# A nanobody against a thiol-disulfide isomerase

A glutamate sits in one of this target's loops, a negative charge flanked by a proline and a phenylalanine. The protein is a thiol-disulfide isomerase from Oceanospirillales, and the binder was a nanobody, altered one or two residues at a time. Every structure and outcome here came from computer prediction, and nothing was measured in a laboratory.

Target sequence: MRTMLLSLLLLLPSLAAAASDGPAYSHWYDPARDPVADYAAAAADAEKQDKLVLMILGGDWCSWCHRLDKFISSRPELNERLHEQFVVMKVNFSEDNENEAFIGQLPEFLGYPHFFIASADQEIIGAQNTGLLEEGEGYSLQAIEAFLSQWEDYSQKVAK

Starting nanobody: QVQLQESGGGLVQAGGSLRLSCAASGTIFSIHPYGWYRQAPGKEREFVATITSSGSTDYADSVKGRFTISRDNAKNTVYLQMNSLKPEDTAVYYCAVKRGIFPTSFYWGQGTQVTVSS

In silico complex, binder last:
């Protein structure tokens, strides 16, 4: 007789897309995105929210990038602290798009993932070698908390 | 904000040497590339030398082999050692730092005069 249960499953076709929240430039390392346009958007959002921009350089190939994303996202308090002070922007580097024109204009760095901190007027004001945040096969909570505290102090000073 | 202060300019005879210094404040010195530029009277400002955060250097052809750029992260200072000076090296020398990805991201010092007499 009737397939009423099948029609309910068809009403949820966006289950794969439902995991996305916030601006598209902050979700993942997308080779199809334009980092110049994303930087302008992130800087504008940072100005509106009275925040800094955190550029995270990485790629889908990068296992340490995924470990970092998971380390932060699995810790609600840490995730909240990060997003309270930063507009997060993911910058892709991969074989199919190295983003040479954008990444080549940034200060030198050793590898991926890597952090750059920018002001809302698009000046690079800091950097963090994320290798120094590692502990064992993952990340040090204390090192990441120290990084967040450093930039919270900076943000409070400039907000005054 | 970012402040760059040059020093070490002066009058020197052709064939002589000078060492310019650029003291930086208001920025994280160790992450940014620095450069020296110069401007002679009635001419456009021209590139002289750059040094990256890792210490890689590049020079204008007119100064290669005579000038050496260096940096001291402990002192937040960039240097330009100028040897075998020529009258055509006479100019105001400017220290510069790039803090972003756009041309407007350059910050400049006030300049220091170098005069090379024949």
């Amino acid at each position: 007789m009737r397939t009423m249960l099948l029609s309910l499953l068809l009403l949820l076709p966006s289950l794969a897309a439902a995991a996305s929240d916030g601006p598209a430039y902050s979700h993942w390392y997308d080779p199809a995105r334009d980092p110049v346009a994303d930087y302008a958007a992130a800087a504008a959002d940072a100005e509106k929210q009275d925040k800094l921009v955190l550029m995270i350089l990485g790629g889908d190939w990068c296992s340490w990038c995924h470990r970092l994303d998971k380390f932060i996202s699995s810790r609600p308090e840490l995730n909240e602290r990060l997003h309270e002070q930063f507009v997060v922007m993911k910058v892709n580097f991969s074989e199919d798009n190295e983003n040479e024109a954008f990444i080549g204009q940034l200060p030198e760095f050793l590898g991926y993932p890597h952090f750059f901190i920018a002001s809302a007027d698009q000046e690079i004001i800091g950097a963090q070698n994320t290798g120094l945040l590692e502990e064992g096969e993952g990340y040090s909570l204390q090192a990441i908390e120290a990084f967040l505290s450093q930039w919270e102090d900076y943000s409070q000073k400039v907000a005054k | 904000q970012v402040q760059l202060q040059e020093s070490g300019g002066g009058l020197v005879q052709a064939g002589g040497s000078l060492r310019l210094s650029c003291a930086a404040s208001g920025t994280i010195f160790s992450i940014h590339p620095y450069g020296w530029y110069r401007q002679a009277p009635g001419k456009e400002r021209e590139f002289v030398a750059t040094i990256t955060s890792s210490g890689s250097t590049d020079y204008a052809d007119s100064v290669k082999g005579r000038f050496t750029i260096s940096r001291d992260n402990a002192k937040n200072t960039v240097y330009l050692q100028m040897n075998s000076l020529k009258p055509e090296d006479t100019a105001v020398y400017y220290c510069a730092v790039k803090r972003g990805i756009f041309p407007t991201s350059f910050y400049w010092g006030q300049g220091t005069q170098v005069t090379v007499s024949s």

Residues are numbered sequentially along each chain, without an antibody numbering scheme. On the target, the glutamate is E108, in the loop from L106 to L110. The site also includes Q122, E123 and I124, which lead into a strand at I125, and the helix residues V36, Y39, F102 and Q105. Every change was made in the binder, and each variant was built on the running best and compared with it.

## The E108 loop and the I125 strand

The first variant was S53N, in CDR2. The starting design had no reliable pose, so the serine had no contacts to describe. The predicted effect was positive, and S53N was carried forward. N53 lay against the target's E108 and hydrogen-bonded to its backbone. Asparagine reaches a little farther than serine, which may have let it fasten CDR2 to the loop.

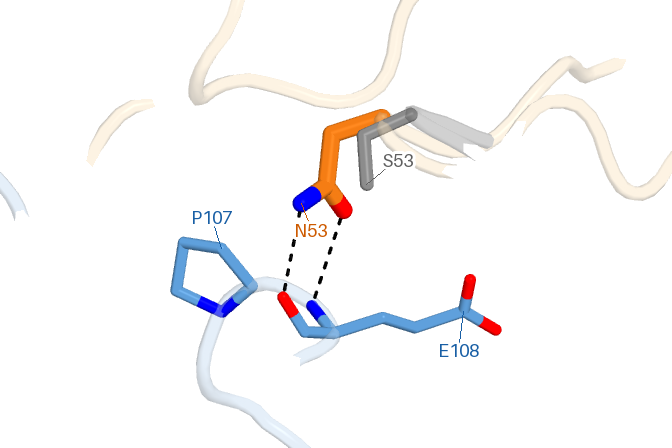
S53N beside the target's P107 and E108, with the old side chain in gray, the new one in orange and target residues in blue. The close-ups each come from a single predicted structure, whose polar contacts are dashed; the text goes by what most predictions agree on, which may be fewer bonds.

Next came S54P+I101F. The binder's S54 had hydrogen-bonded to E108, while I101, in CDR3, rested on the target's Y39, F102 and Q105. This pair was predicted to diminish binding sharply, and it left no trustworthy pose. Proline restricts the backbone and phenylalanine needs more room than isoleucine, so either could have been responsible.

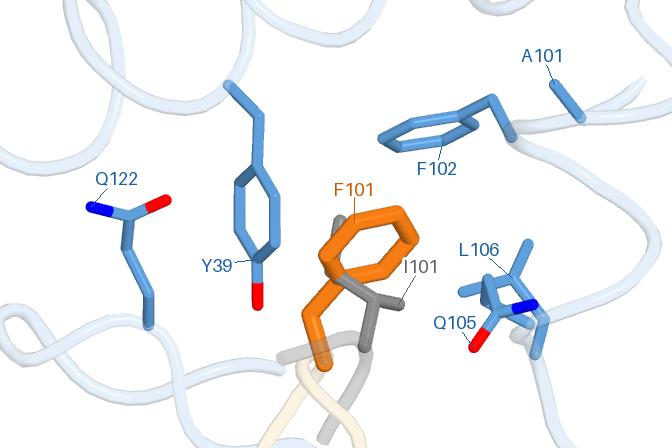
I101F with the target's Y39, A101, F102, Q105, L106 and Q122.

I31L rearranged a CDR1 side chain that touched the target's I125 and G126. It scored above the running best and was kept. L31 retained those neighbors and also reached P107 and I124, while the binder's I101 picked up L106. Leucine branches farther from the backbone than isoleucine, a shape that seemed to fit this nonpolar surface better.

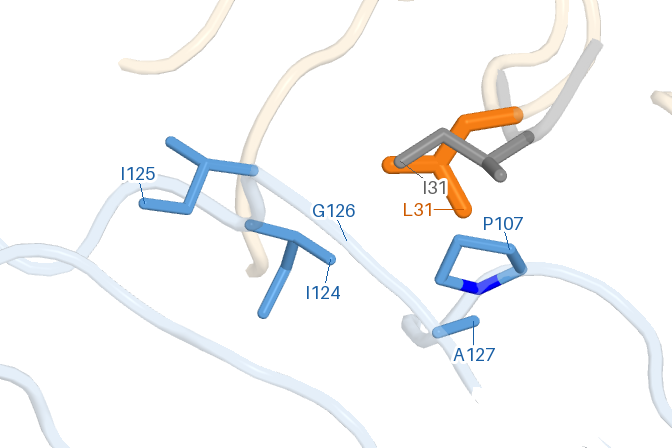
I31L among the target's P107, I124, I125, G126 and A127.

S54M replaced the serine that hydrogen-bonded to E108, this time as a lone change. It was expected to enhance affinity and joined the design. The hydrogen bond went, but M54 stretched along the target's E108, F109 and L110. Covering that partly greasy loop with a flexible side chain was probably worth more than an exposed hydrogen bond, for which water competes.

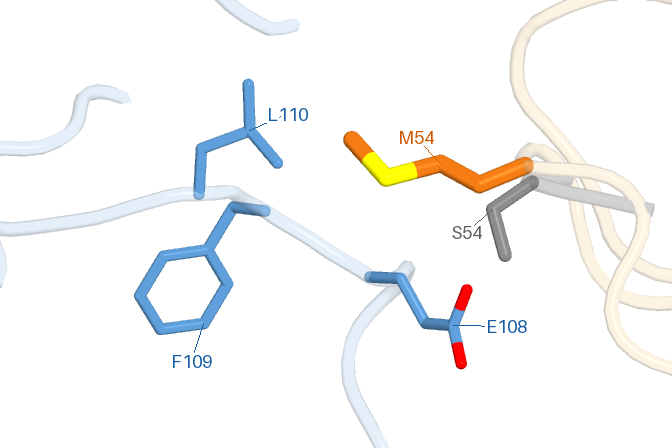
S54M along the target's E108, F109 and L110.

## The glutamates E123 and E108

R99G removed a CDR3 arginine that formed a salt bridge with the target's E123 and a backbone-to-backbone hydrogen bond with I124. The predicted effect was negative, so the arginine stayed. G99 only grazed those residues, and the rest of CDR3 shifted. The binder's I101 lost the target's F102 and L106, and the binder's own F102 traded Y39 for V36, F102 and Q105 on the target. The arginine likely both paired with the charge and helped position the loop.

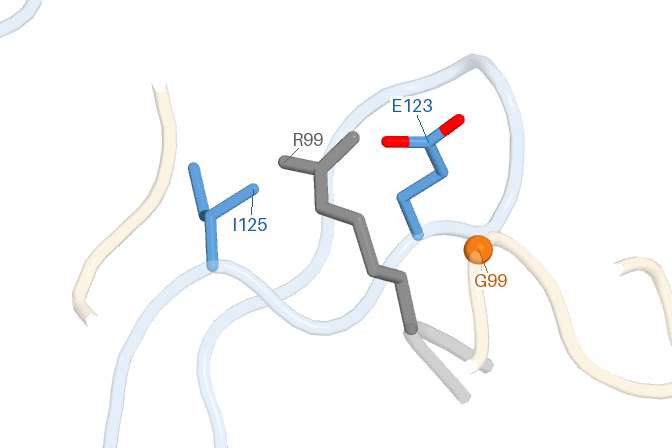
R99G near the target's E123 and I125.

I28N+S56R changed two residues at the fringe: I28 brushed the target's I125, and S56 brushed E108. Together they were predicted to boost binding, and both were retained. N28 remained marginal, whereas R56 lay against E108 and formed a salt bridge with it. That charge pair is the more visible explanation, although neither change was tried alone.

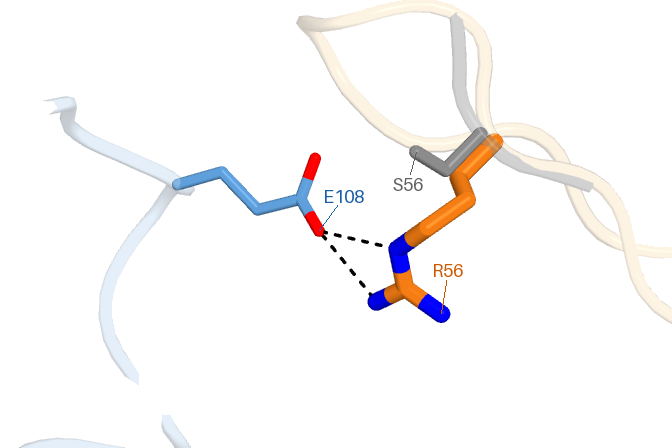
S56R next to the target's E108.

## The tip of CDR3 and the target's helices

In N53L+I101A, the outgoing asparagine had touched P107 and E108 and bonded to the E108 backbone. The outgoing isoleucine had nestled among the target's Y39, F102, Q105 and L106. The variant scored far below the running best and could not be placed with confidence. Leucine has no side-chain group for hydrogen bonding, and alanine would fill little of the nonpolar hollow, so both changes plausibly cost something.

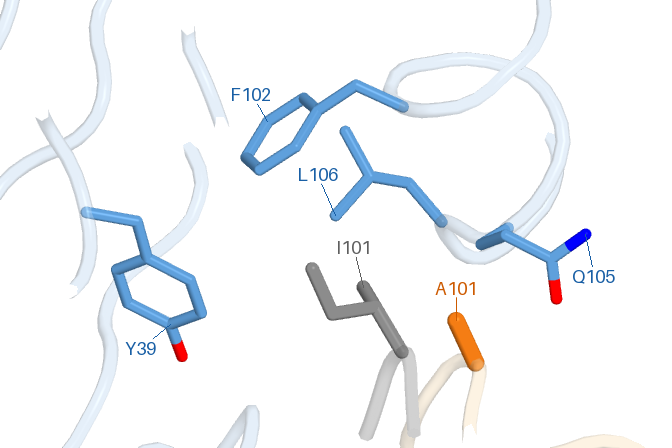
I101A laid onto the earlier design's pose, with the target's Y39, F102, Q105 and L106.

F102S took away the binder's aromatic ring that leaned on the target's Y39 and Q122. This was expected to reduce affinity, and it was dropped. S102 made no lasting contact with the target. A small polar side chain apparently could not cover the surface that the ring had covered.

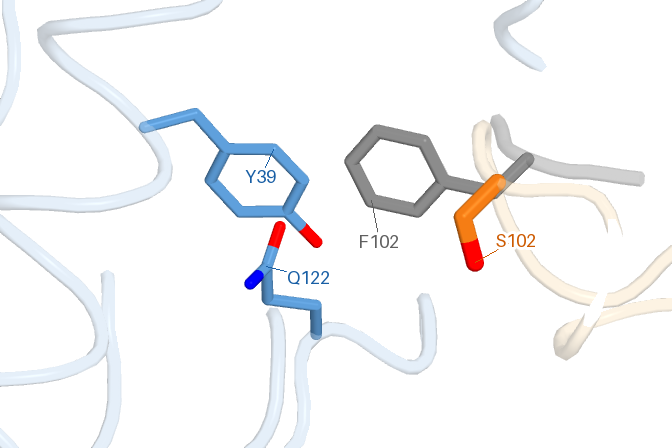
F102S with the target's Y39 and Q122.

I101V+F106T trimmed the isoleucine in the hollow formed by the target's Y39, F102, Q105 and L106, and replaced a CDR3 phenylalanine that had no consistent partner on the target. The pair scored above its parent and became the running best. V101 kept the same neighbors, and T106 stayed out of the interface. The binder's F102 exchanged Q122 for V36, and its K98 swapped a hydrogen bond to the Q105 backbone for simple contact with that residue. Valine was evidently large enough here, but the contacts do not explain the gain or show which change produced it.

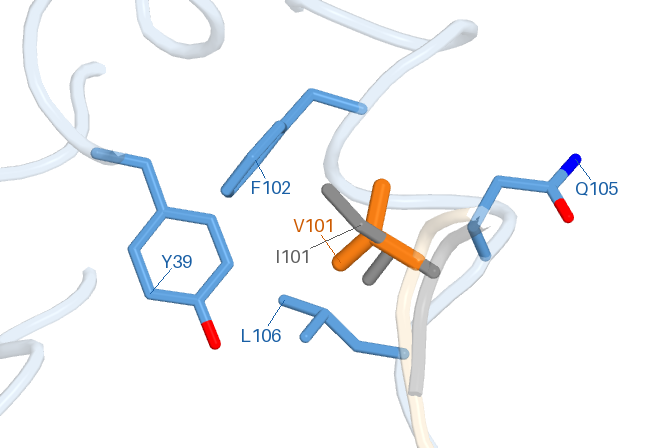
I101V among the target's Y39, F102, Q105 and L106.

N53Q+G100D lengthened the amide that touched P107 and bonded to the E108 backbone. It also gave a side chain to G100, which only skimmed the target's Q105, Q122 and I124. The predicted effect was strongly negative, with no dependable pose. Glutamine may have overshot the backbone partner, or aspartate may have brought bulk and negative charge too near E123.

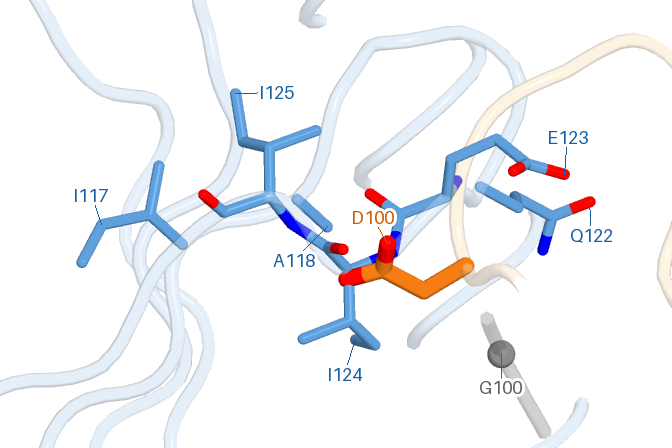
G100D laid onto the earlier design's pose, with the target's I117, A118 and Q122 to I125.

V101Y put an aromatic ring where valine had met the target's Y39, F102, Q105 and L106. It was predicted to diminish binding, and valine remained. Y101 still touched the target's F102 and Q105 and reached V36, but it lost Y39 and L106, while the binder's F102 regained Q122. The ring seemed too large to settle where valine and isoleucine had sat, which would also fit the earlier variant containing I101F.

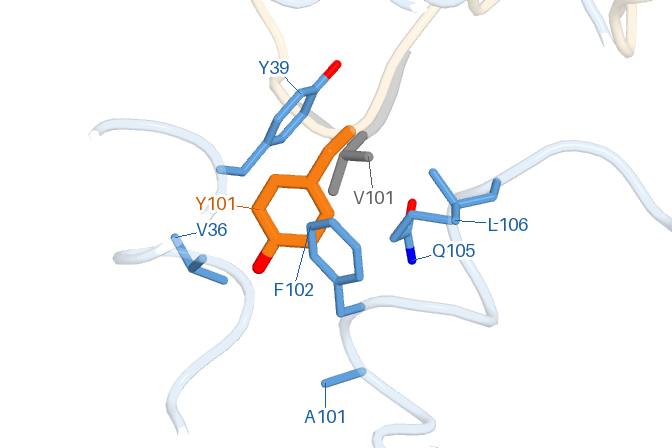
V101Y with the target's V36, Y39, A101, F102, Q105 and L106.

G100H returned to the glycine that lightly touched Q105, Q122 and I124. The variant was expected to reduce affinity substantially, yet its new contacts looked generous. H100 hydrogen-bonded to the backbones of Q105 and I124 and pressed against L106, P107 and I124. The binder's N28 gained a hydrogen bond to the I125 backbone, and its F102 and T104 both reached Q105.

However, the binder's H32 lost its contact and hydrogen bond with I124, and N53 lost P107. The histidine may have made room for itself by displacing better-placed neighbors. Glycine's small size or backbone freedom probably matters here, a reading consistent with the variant containing G100D.

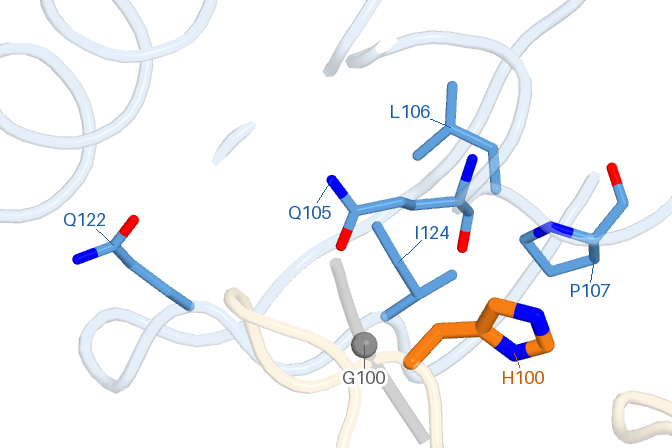
G100H among the target's Q105, L106, P107, Q122 and I124.

M54I+F102D altered the methionine lying along E108, F109 and L110, together with the binder's phenylalanine on V36 and Y39. It scored well below the running best. I54 reached only E108, and D102, like the serine before it, found no stable partner. Nonpolar contact shrank in both places, so the loss cannot be assigned to one change.

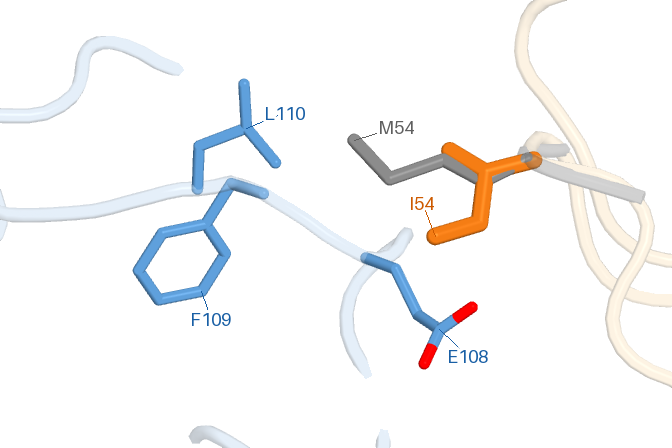
M54I beside the target's E108, F109 and L110.

## Polar contacts from Q122 to I124, and at E108

H32Y+S105N involved a CDR1 histidine that rested on the target's I124 and bonded to its backbone, and a CDR3 serine at the edge of Q122 and E123. The combination was predicted to boost binding and was carried forward. Y32 preserved the histidine's interactions, while N105 hydrogen-bonded to the Q122 backbone and to E123. The binder's L31 let go of P107. The asparagine's added bonds offer a likely reason for the gain, though the tyrosine may also have contributed.

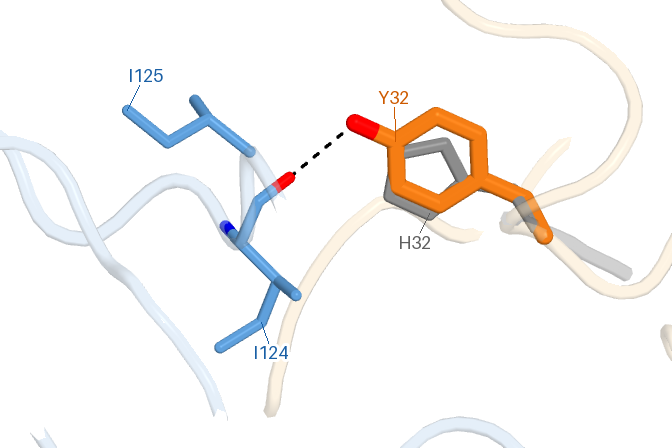
H32Y next to the target's I124 and I125.

R99M+Y107F changed two binder residues engaged with the target's E123. R99 supplied the salt bridge, along with its backbone bond to I124, and Y107 lay against E123 and hydrogen-bonded to it. Binding was predicted to diminish greatly, and no credible pose emerged. The replacements kept much of the bulk but removed the positive charge and the hydroxyl. This suggests that E123 needs polar partners, without showing which loss mattered more.

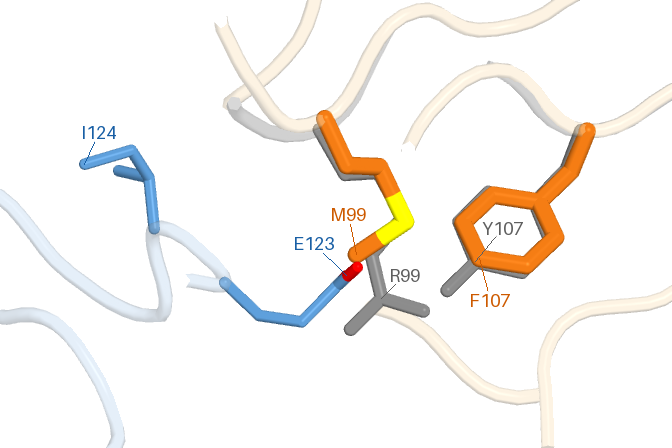
R99M+Y107F laid onto the earlier design's pose, with the target's E123 and I124.

N53R+R99E exchanged the asparagine at P107 and the E108 backbone for arginine, and reversed the charge of the residue paired with E123. The predicted effect was severely negative, and the pose was again uncertain. E99 would face a like charge, and R53 might be too long for the asparagine's niche despite the glutamate nearby. Either problem could account for the result.

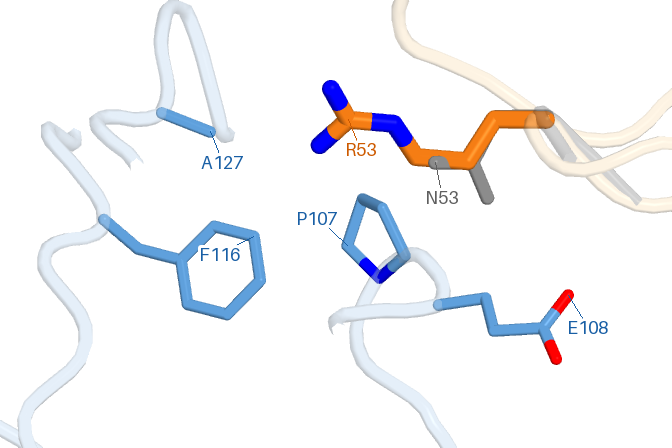
N53R laid onto the earlier design's pose, with the target's P107, E108, F116 and A127.

## The interface as a whole

The best design overall was the one that emerged from H32Y+S105N. It scored far above the start and had a confidently predicted interface, carrying I28N+I31L+H32Y+S53N+S54M+S56R+I101V+S105N+F106T.

Final nanobody: QVQLQESGGGLVQAGGSLRLSCAASGTNFSLYPYGWYRQAPGKEREFVATITNMGRTDYADSVKGRFTISRDNAKNTVYLQMNSLKPEDTAVYYCAVKRGVFPTNTYWGQGTQVTVSS

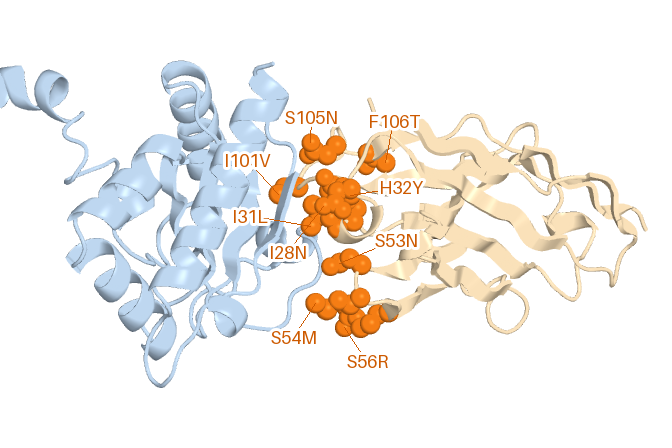
The final complex, with the target in pale blue, the binder in pale orange and the side chains that differ from the start as orange spheres.

The predictions favor surrounding both target glutamates with charged and polar partners. At E108, that means the binder's R56 for a salt bridge, T52 for a hydrogen bond and the short amide of N53 for the backbone. At E123, it means R99, supported by hydrogen bonds from N105 and Y107. The target's I124 backbone takes hydrogen bonds from Y32 and the R99 backbone, and its Q105 takes one from K98.

The nonpolar surfaces favor matching shapes: a long, flexible M54 over F109 and L110, and L31 along I124 to G126. On the helices, the predictions prefer a compact aliphatic residue such as V101 between the target's Y39, F102, Q105 and L106, with the binder's aromatic F102 against V36 and Y39.

They argue against removing the arginine at binder position 99, adding bulk at 100, placing a large ring at 101 or putting a small polar residue at 102. Replacing N53 also looks risky, although that was only tried alongside other changes. Above all, they favor new contacts that leave the existing ones around I124 and the two glutamates in place.